# Antibody Fv variants against a Microbacteriaceae DNA-binding protein

The binder, an antibody Fv, covers a surface of mixed hydrophobic and charged character on a DNA-binding protein from Microbacteriaceae. This surface comprises a helix near the C-terminus, the loop that follows it, and a loop near the N-terminus. All structures and binding outcomes here are computed, with no experimental affinity measurement behind them.

Target: MTADLRPRSQPLDYAVKDAAEAVGISPAKLEEIIRRGDVIVRWIDGKRILTVKELLAWLDALPVDKP

Starting design: VH: QVQLQESGPGLVAPSQSLSITCTVSGFSLNKKKLNWVRQPPGKGLEWLGMIDGGGTTRYNSALKSRLSISKDNSKSQVFLKMNSLHTDDTARYYCARTEYLTLAYWGQGTTVTVSS VL: DIVLTQSPASLSASVGETVTITCRASGNVDKNVAWYQQKQGKSPQLLVYYAFLLEDGVPSRFSGSGSGTQYSLKINSLQPDDFGSYYCQHNYQYPYTFGGGTKLEIK

Here is the predicted structure of the unmutated complex.
Amino acid sequence: MTADLRPRSQPLDYAVKDAAEAVGISPAKLEEIIRRGDVIVRWIDGKRILTVKELLAWLDALPVDKP
Amino acid sequence: QVQLQESGPGLVAPSQSLSITCTVSGFSLNKKKLNWVRQPPGKGLEWLGMIDGGGTTRYNSALKSRLSISKDNSKSQVFLKMNSLHTDDTARYYCARTEYLTLAYWGQGTTVTVSS
Amino acid sequence: DIVLTQSPASLSASVGETVTITCRASGNVDKNVAWYQQKQGKSPQLLVYYAFLLEDGVPSRFSGSGSGTQYSLKINSLQPDDFGSYYCQHNYQYPYTFGGGTKLEIK
């Protein structure tokens, strides 16, 4: 018998709650940002996700100093 | 099509100032970050600074007192100024646009030689 | 400032070999590491961002890995076109910094 101890893969995407935690804001704030269209979301069937690539693209567009 | 093109003076005397222009096309400067990077002959890459879409700048800590980055959004141009040049400032100077918080698009660079 | 220590400084390898280049950060950069390839006389080109994501058009024989302060670029089955210089860079906080580079030469 062999034990299948595969290492965990790096996350390629997040559910909205997990993405909000990852970027350090509330889920409610991230929902507002999604509603404005400032960040791109994708769908796995009926589940909404944010890919790491799209999160990074959004973060890259944010101002460095407070406007 | 994203393009970046550096232009500079070529040869500059020590103690004078360097001015380099990066002319961009295919995107709006008010939306993207632009970086300056240099590479002395036969040596590695050195990040000099950046300007974001709103005009905020950040600089290499060792060079901050001599550097100034500015832009003109309407002309699609970003400017690098470096004062009090030394021969050690001889390098190829690149501009690069950030994407994914990394330097995804690079100009071909312009060589500046600081010599008397 | 975060300092990146890249090793080795130079490396000779044959076509078909697998090589690994390492990058150690002086503090946690939380996967905010990019890798660039620079061929003689050319501008740098982005290969990997966020430690493990490949830029579009980069062959899958390139892979990045790491976390915290330790990062690596692996090149499987070296091709003639892969010889040149490689740089790591962090974008965790300003100022950004590059590693010292690795020159990869054909044996």

Numbering is sequential along each chain. Binder residues are marked VH or VL, and unmarked residues belong to the target. Each variant is compared with its parent, the best design so far.

## VH leucine 101 to phenylalanine; VL tyrosine 94 to serine

VH Leu101 (CDR-H3) packs against Leu59 and Asp60 and hydrogen-bonds to Asp60 through its backbone. VL Tyr94 (CDR-L3) contacts Val64. These changes likely disfavor complex formation in the model, and the parent stays.

VH Phe101 reaches Leu56 but loses the hydrogen bond, while VL Ser94 makes no steady contact. Uncovering hydrophobic Val64 may outweigh a new salt bridge between VH Lys33 and Asp60.

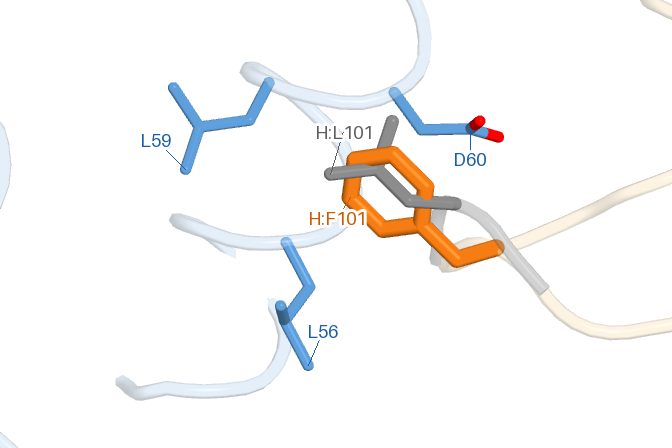
VH leucine 101 to phenylalanine beside Leu56, Leu59 and Asp60, with the old side chain gray, the new orange and target residues blue. Here and below, any dashes link polar atoms that lie close in one sampled model; the text counts only contacts that most of the models share.

## VH lysine 33 to serine, aspartate 52 to glutamate, leucine 101 to alanine; VL phenylalanine 52 to isoleucine

VH Lys33 (CDR-H1) and VH Asp52 (CDR-H2) hydrogen-bond to the backbones of Asp60 and Val64, respectively. VH Leu101 covers Leu59, and VL Phe52 (CDR-L2) touches Gln10. The combination is predicted to be strongly unfavorable for binding.

No reliable binding geometry emerges. Serine and alanine may be too short to reach the helix.

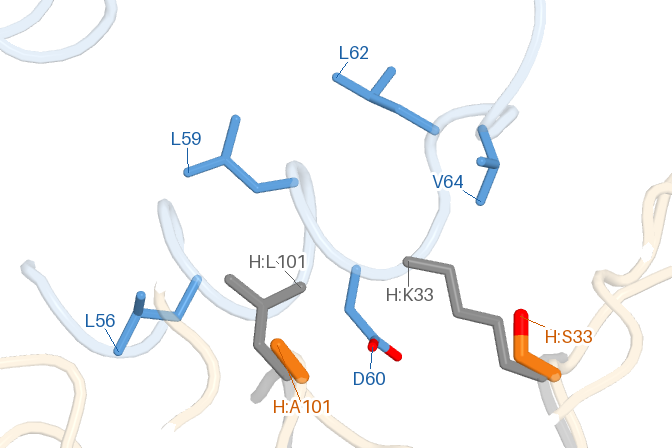
VH lysine 33 to serine and leucine 101 to alanine near Leu59 and Asp60, overlaid on the parent's pose.

## VH threonine 56 to asparagine, glutamate 99 to histidine, tyrosine 100 to lysine; VL phenylalanine 52 to asparagine

VH Thr56 (CDR-H2) contacts Val64 and Asp65. In CDR-H3, VH Glu99 lies near like-charged Asp60 and VH Tyr100 rests on Lys53. VL Phe52 meets Gln10. As a result of these changes, predicted affinity decreases sharply.

The Fv cannot be placed with confidence. Removing both aromatic rings plausibly costs packing, although no change is isolated.

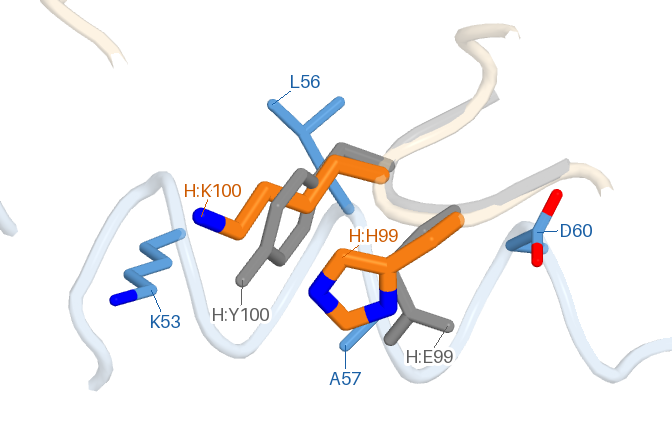
VH tyrosine 100 to lysine and glutamate 99 to histidine near Lys53 and Asp60, overlaid on the parent's pose.

## VH aspartate 52 to leucine, leucine 101 to lysine; VL tyrosine 49 to phenylalanine, tyrosine 50 to alanine

VH Asp52 bonds to Val64, and VH Leu101 covers Leu59. VL Tyr49 (framework) and VL Tyr50 (CDR-L2) flank Leu56, the latter also touching Val52. The set likely disfavors complex formation, by a large computed margin.

The binding mode is unresolved. Probable liabilities are a lost hydrogen bond, a charge beside Leu59 and reduced cover for Leu56.

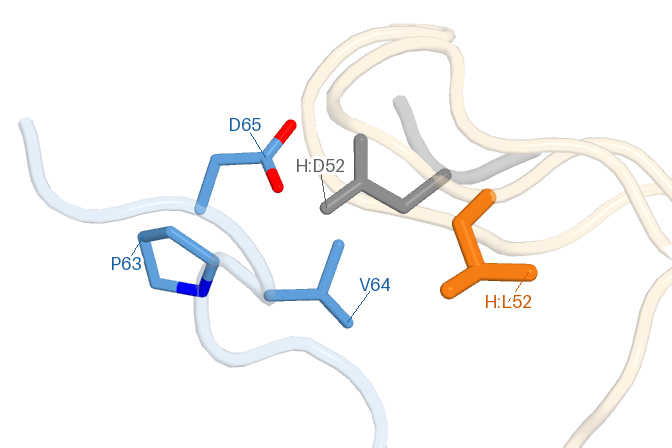
VH aspartate 52 to leucine with Pro63, Val64 and Asp65.

## VH tyrosine 100 to arginine; VL phenylalanine 52 to tyrosine

VH Tyr100 contacts Lys53 on the helix, and VL Phe52 contacts Gln10 in the N-terminal loop. The pair is predicted to be strongly favorable for binding, and this variant becomes the parent.

VH Arg100 extends across Lys53, Leu56 and Ala57. VL Tyr52 packs against Gln10 and Pro11 and hydrogen-bonds to the Pro11 backbone, presumably through its added hydroxyl. VL Lys31 gains a bond to the Ser9 backbone, and VH Lys33 a salt bridge with Asp60. Firmer anchoring of the loop may explain the gain.

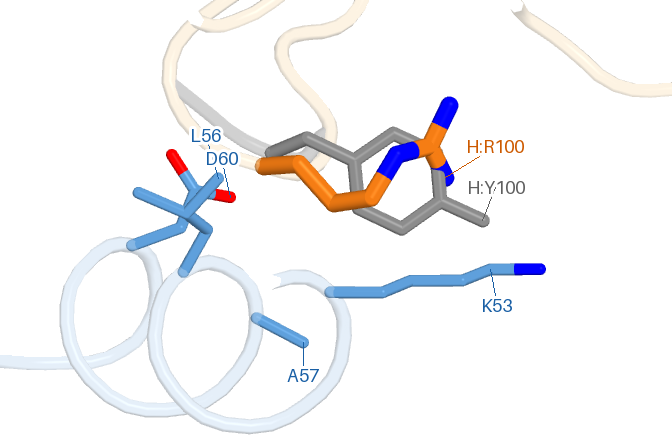
VH tyrosine 100 to arginine beside Lys53, Leu56, Ala57 and Asp60.

## VH threonine 56 to valine, arginine 58 to histidine

Both CDR-H2 residues contact Val64. VH Thr56 also hydrogen-bonds to Asp65, with which VH Arg58 forms a salt bridge. With these changes, modelled affinity decreases steeply.

VH Val56 only packs against Asp65, and VH His58 grazes the loop. Valine has no hydroxyl and histidine is shorter and mostly neutral, so the carboxylate probably lacks a partner.

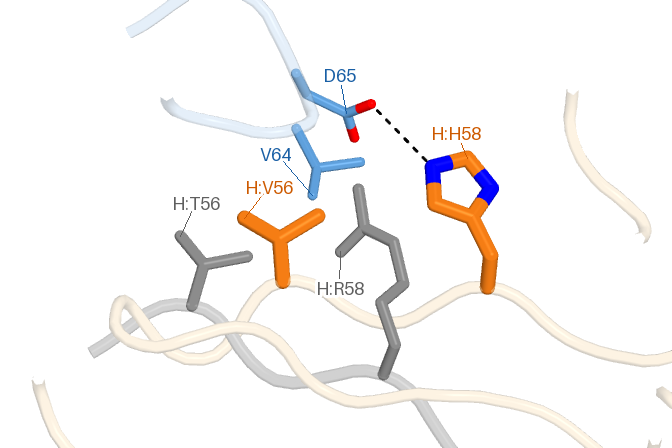
VH threonine 56 to valine and arginine 58 to histidine beside Val64 and Asp65.

## VH lysine 33 to phenylalanine, glutamate 99 to tyrosine, arginine 100 to tryptophan; VL tyrosine 94 to valine

VH Lys33 pairs with Asp60, near VH Glu99. VH Arg100 lies along the helix, and VL Tyr94 touches Val64. The model indicates that these changes likely disfavor complex formation heavily.

No dependable complex is obtained. The bulky rings may crowd the helix, and phenylalanine cannot replace lysine's polar bonds.

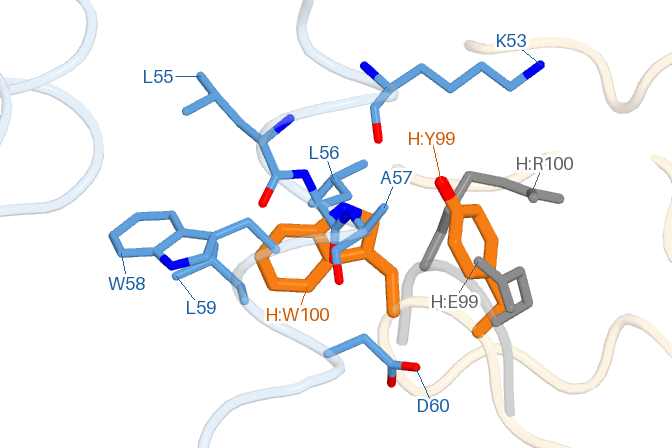
VH arginine 100 to tryptophan and glutamate 99 to tyrosine near Lys53, Leu56 and Asp60, overlaid on the parent's pose.

## VH lysine 33 to arginine, aspartate 52 to leucine, threonine 98 to lysine; VL tyrosine 52 to leucine

VH Lys33 and VH Thr98 (CDR-H3) meet Asp60, while VH Asp52 and VL Tyr52 bond to the backbones of Val64 and Pro11. This set is computed to be highly unfavorable for binding.

The pose is uncertain. Leucine side chains cannot hydrogen-bond, which may release both target loops.

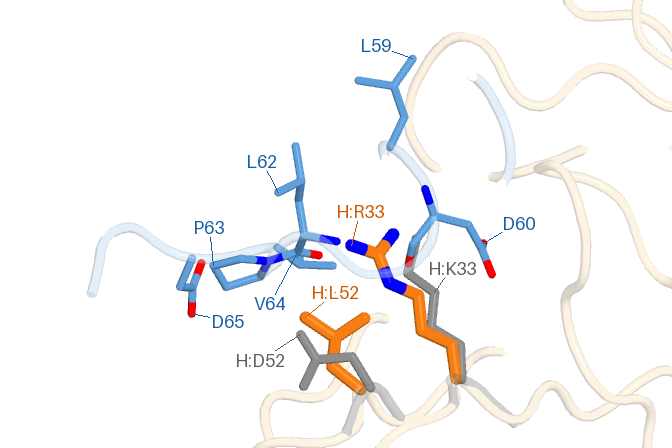
VH lysine 33 to arginine and aspartate 52 to leucine near Asp60 and Val64, overlaid on the parent's pose.

## VH leucine 101 to arginine; VL leucine 53 to glutamate

VH Leu101 contacts Leu59 and Asp60, and VL Leu53 (CDR-L2) contacts Val52. As a result of the two changes, expected affinity decreases greatly.

The model finds no convincing arrangement. Both changes put charges against hydrophobic residues, where shedding water is probably costly.

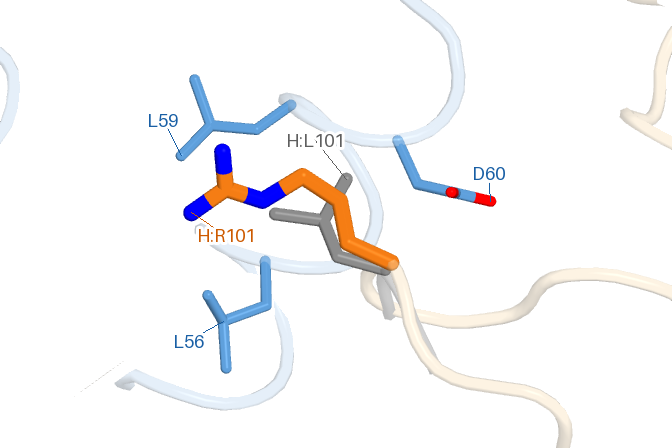
VH leucine 101 to arginine near Leu56, Leu59 and Asp60, overlaid on the parent's pose.

## VH lysine 33 to aspartate, aspartate 52 to serine, arginine 100 to serine; VL tyrosine 94 to valine

VH Lys33 pairs with Asp60, VH Arg100 spans Lys53 to Ala57, and VH Asp52 and VL Tyr94 hold Val64. These changes likely disfavor complex formation, with a large predicted loss.

The interface is undefined. VH Asp33 may repel Asp60, and the smaller side chains offer less packing.

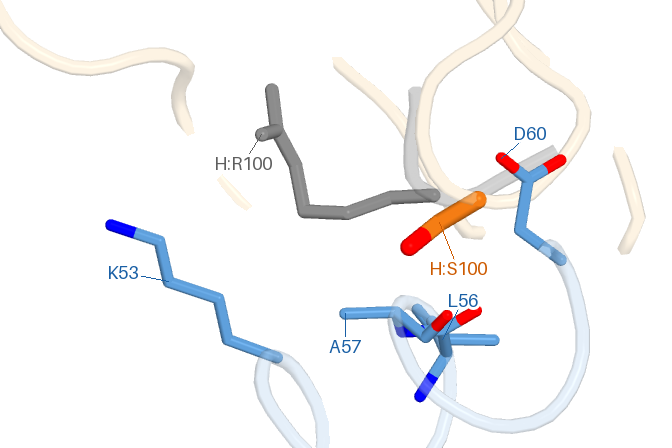
VH arginine 100 to serine near Lys53, Leu56 and Ala57, overlaid on the parent's pose.

## VH threonine 98 to lysine, arginine 100 to tryptophan; VL tyrosine 49 to asparagine, leucine 53 to methionine

VH Thr98 touches Asp60, VH Arg100 and VL Tyr49 contact Leu56, and VL Leu53 meets Val52. The combination is predicted to be very unfavorable for binding.

No trustworthy pose results. Larger CDR-H3 residues may fit poorly, while asparagine would cover less of Leu56.

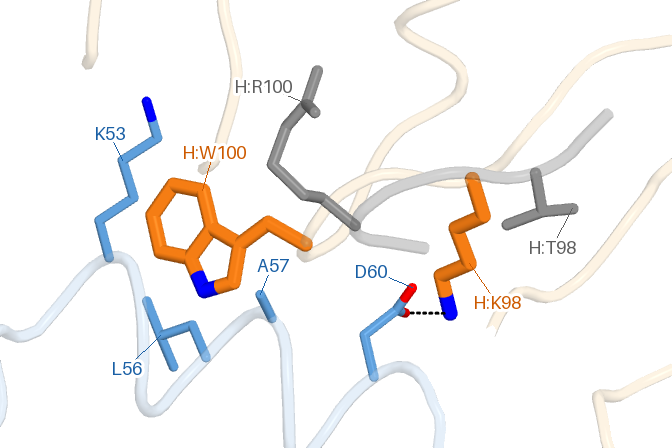
VH arginine 100 to tryptophan and threonine 98 to lysine with Lys53, Leu56, Ala57 and Asp60.

## VH arginine 100 to tyrosine; VL tyrosine 92 to phenylalanine

VH Arg100 contacts Lys53, Leu56 and Ala57, whereas VL Tyr92 (CDR-L3) has no steady partner. With these changes, predicted affinity roughly holds, and the parent is retained.

VH Tyr100 keeps Lys53 and Leu56, and VL Phe92 remains unengaged. Arginine thus appears dispensable, suggesting that VL Tyr52 supplies most of the earlier gain.

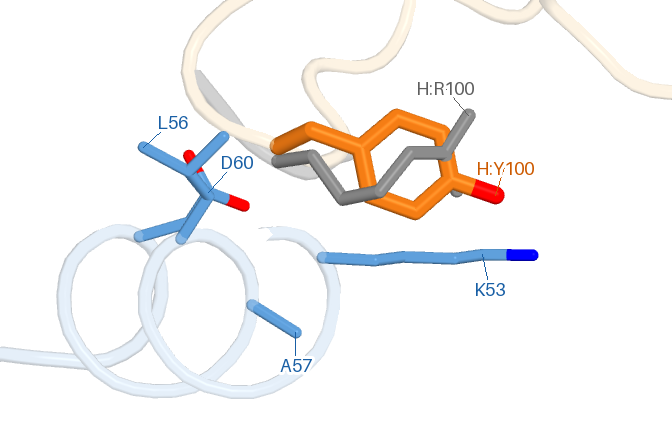
VH arginine 100 to tyrosine beside Lys53, Leu56 and Ala57.

## VH glycine 53 to glutamine, threonine 56 to glycine, threonine 98 to asparagine

VH Gly53 (CDR-H2) makes no steady contact, VH Thr56 touches Val64 and bonds to Asp65, and VH Thr98 rests against Asp60. These changes likely favor complex formation in the model, and all are carried forward.

VH Gln53 bonds to the Asp60 backbone and packs against Ala61, and VH Asn98 hydrogen-bonds to Asp60. VH Lys33 trades its salt bridge for a bond to the Leu62 backbone. VH Met50 now contacts Val64, and VH Arg58 bonds to that residue's backbone. This network appears to outweigh the slight contact left at VH Gly56.

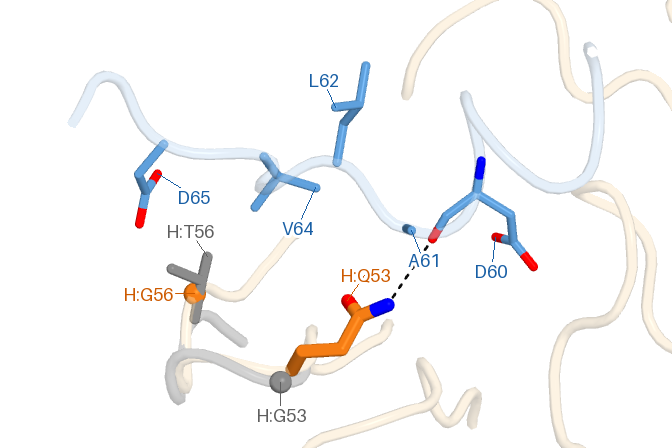
VH threonine 56 to glycine and glycine 53 to glutamine beside Asp60, Ala61, Val64 and Asp65.

## VH glycine 54 to arginine, glutamate 99 to histidine, arginine 100 to tyrosine; VL aspartate 30 to lysine

VH Gly54 (CDR-H2) and VL Asp30 (CDR-L1) lack steady contacts. VH Glu99 grazes Asp60, and VH Arg100 contacts Lys53 and Leu56, its backbone bonding to Asp60. The set is predicted to be favorable for binding and gives the next parent.

VH Tyr100 keeps those contacts and adds Ala57. VH Arg54, VH His99 and VL Lys30 only brush Pro63, Asp60 and the Glu21–Ala22 region, respectively. Hydrogen bonds appear from VL Tyr50 to Tyr14 and from the VL Gly64 backbone to Gln10. Less negative charge near acidic target residues may help, but no single change can be credited.

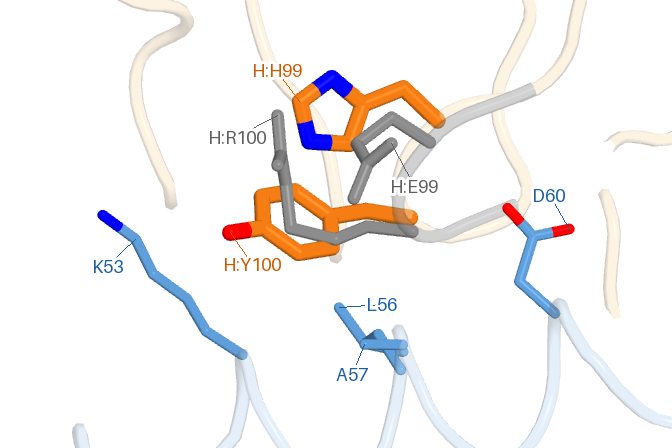
VH arginine 100 to tyrosine and glutamate 99 to histidine beside Lys53, Leu56, Ala57 and Asp60.

## VH tyrosine 100 to threonine, leucine 101 to phenylalanine; VL tyrosine 52 to phenylalanine

VH Tyr100 and VH Leu101 cover the helix from Lys53 to Asp60, and VL Tyr52 holds Gln10 and Pro11. As a result of these changes, computed affinity decreases sharply.

VH Thr100 loses Lys53, although VH Phe101 adds Leu56. VL Phe52 merely grazes Leu12, and the bonds to Gln10, Pro11 and Tyr14 disappear. Release of the N-terminal loop probably outweighs new salt bridges from VH Lys33 to Asp60 and VL Asp56 to Lys53.

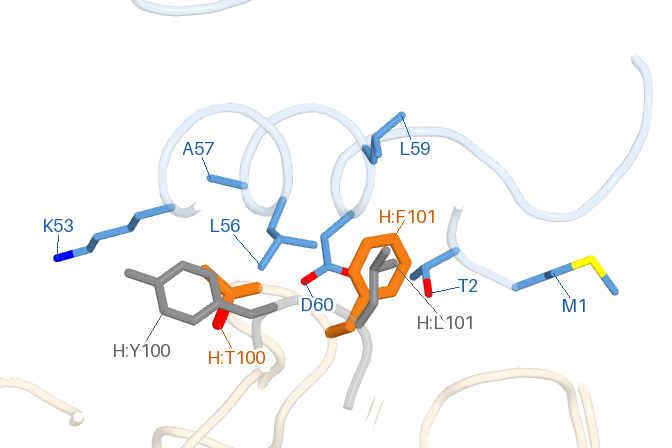
VH tyrosine 100 to threonine and leucine 101 to phenylalanine beside Lys53, Leu56, Leu59 and Asp60.

## VH aspartate 52 to serine, leucine 101 to valine; VL tyrosine 50 to tryptophan, tyrosine 52 to leucine

VH Asp52 bonds to Val64, and VH Leu101 covers Leu59. VL Tyr50 and VL Tyr52 bond to Tyr14 and Pro11. These changes likely disfavor complex formation by a wide modelled margin, so the parent stays.

The Fv has no well-defined placement. Losing both tyrosine hydroxyls may loosen the N-terminal loop.

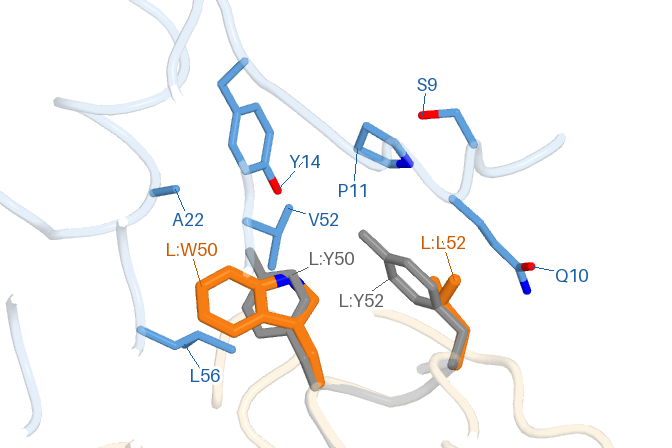
VL tyrosine 50 to tryptophan and tyrosine 52 to leucine near Gln10, Pro11 and Tyr14, overlaid on the parent's pose.

## Best design and target preferences

The best design differs from the start by VH Gln53, Arg54, Gly56, Asn98 and His99 and by VL Lys30 and Tyr52. It is predicted to bind far better, with a confidently modelled interface.

Final design: VH: QVQLQESGPGLVAPSQSLSITCTVSGFSLNKKKLNWVRQPPGKGLEWLGMIDQRGGTRYNSALKSRLSISKDNSKSQVFLKMNSLHTDDTARYYCARNHYLTLAYWGQGTTVTVSS VL: DIVLTQSPASLSASVGETVTITCRASGNVKKNVAWYQQKQGKSPQLLVYYAYLLEDGVPSRFSGSGSGTQYSLKINSLQPDDFGSYYCQHNYQYPYTFGGGTKLEIK

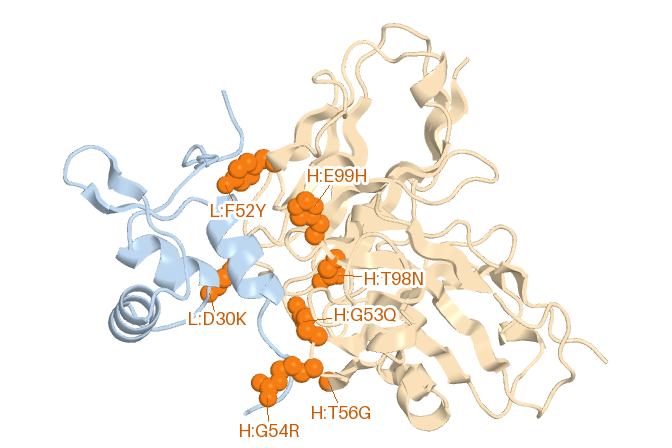
The final complex, with the target pale blue, the binder pale orange and side chains differing from the start as orange spheres.

On the helix, the predictions favor hydrophobic cover for Val52, Leu56 and Leu59 from VL Tyr49, Tyr50 and Leu53 and VH Leu101, with tyrosine or arginine at VH 100. Asp60 suits hydrogen-bond donors such as VH Lys33, Gln53 and Asn98. The following loop favors VH Asp52, Met50 and VL Tyr94 around Val64, and VH Arg58 opposite Asp65. The N-terminal loop favors tyrosines at VL 50 and 52, which combine packing with hydrogen bonding.

The predictions argue against charges facing the hydrophobic patch, small residues or tryptophan at VH 100, and removal of the hydrogen-bonding groups that hold either loop. These preferences rest on combined changes, so each position's contribution remains an inference.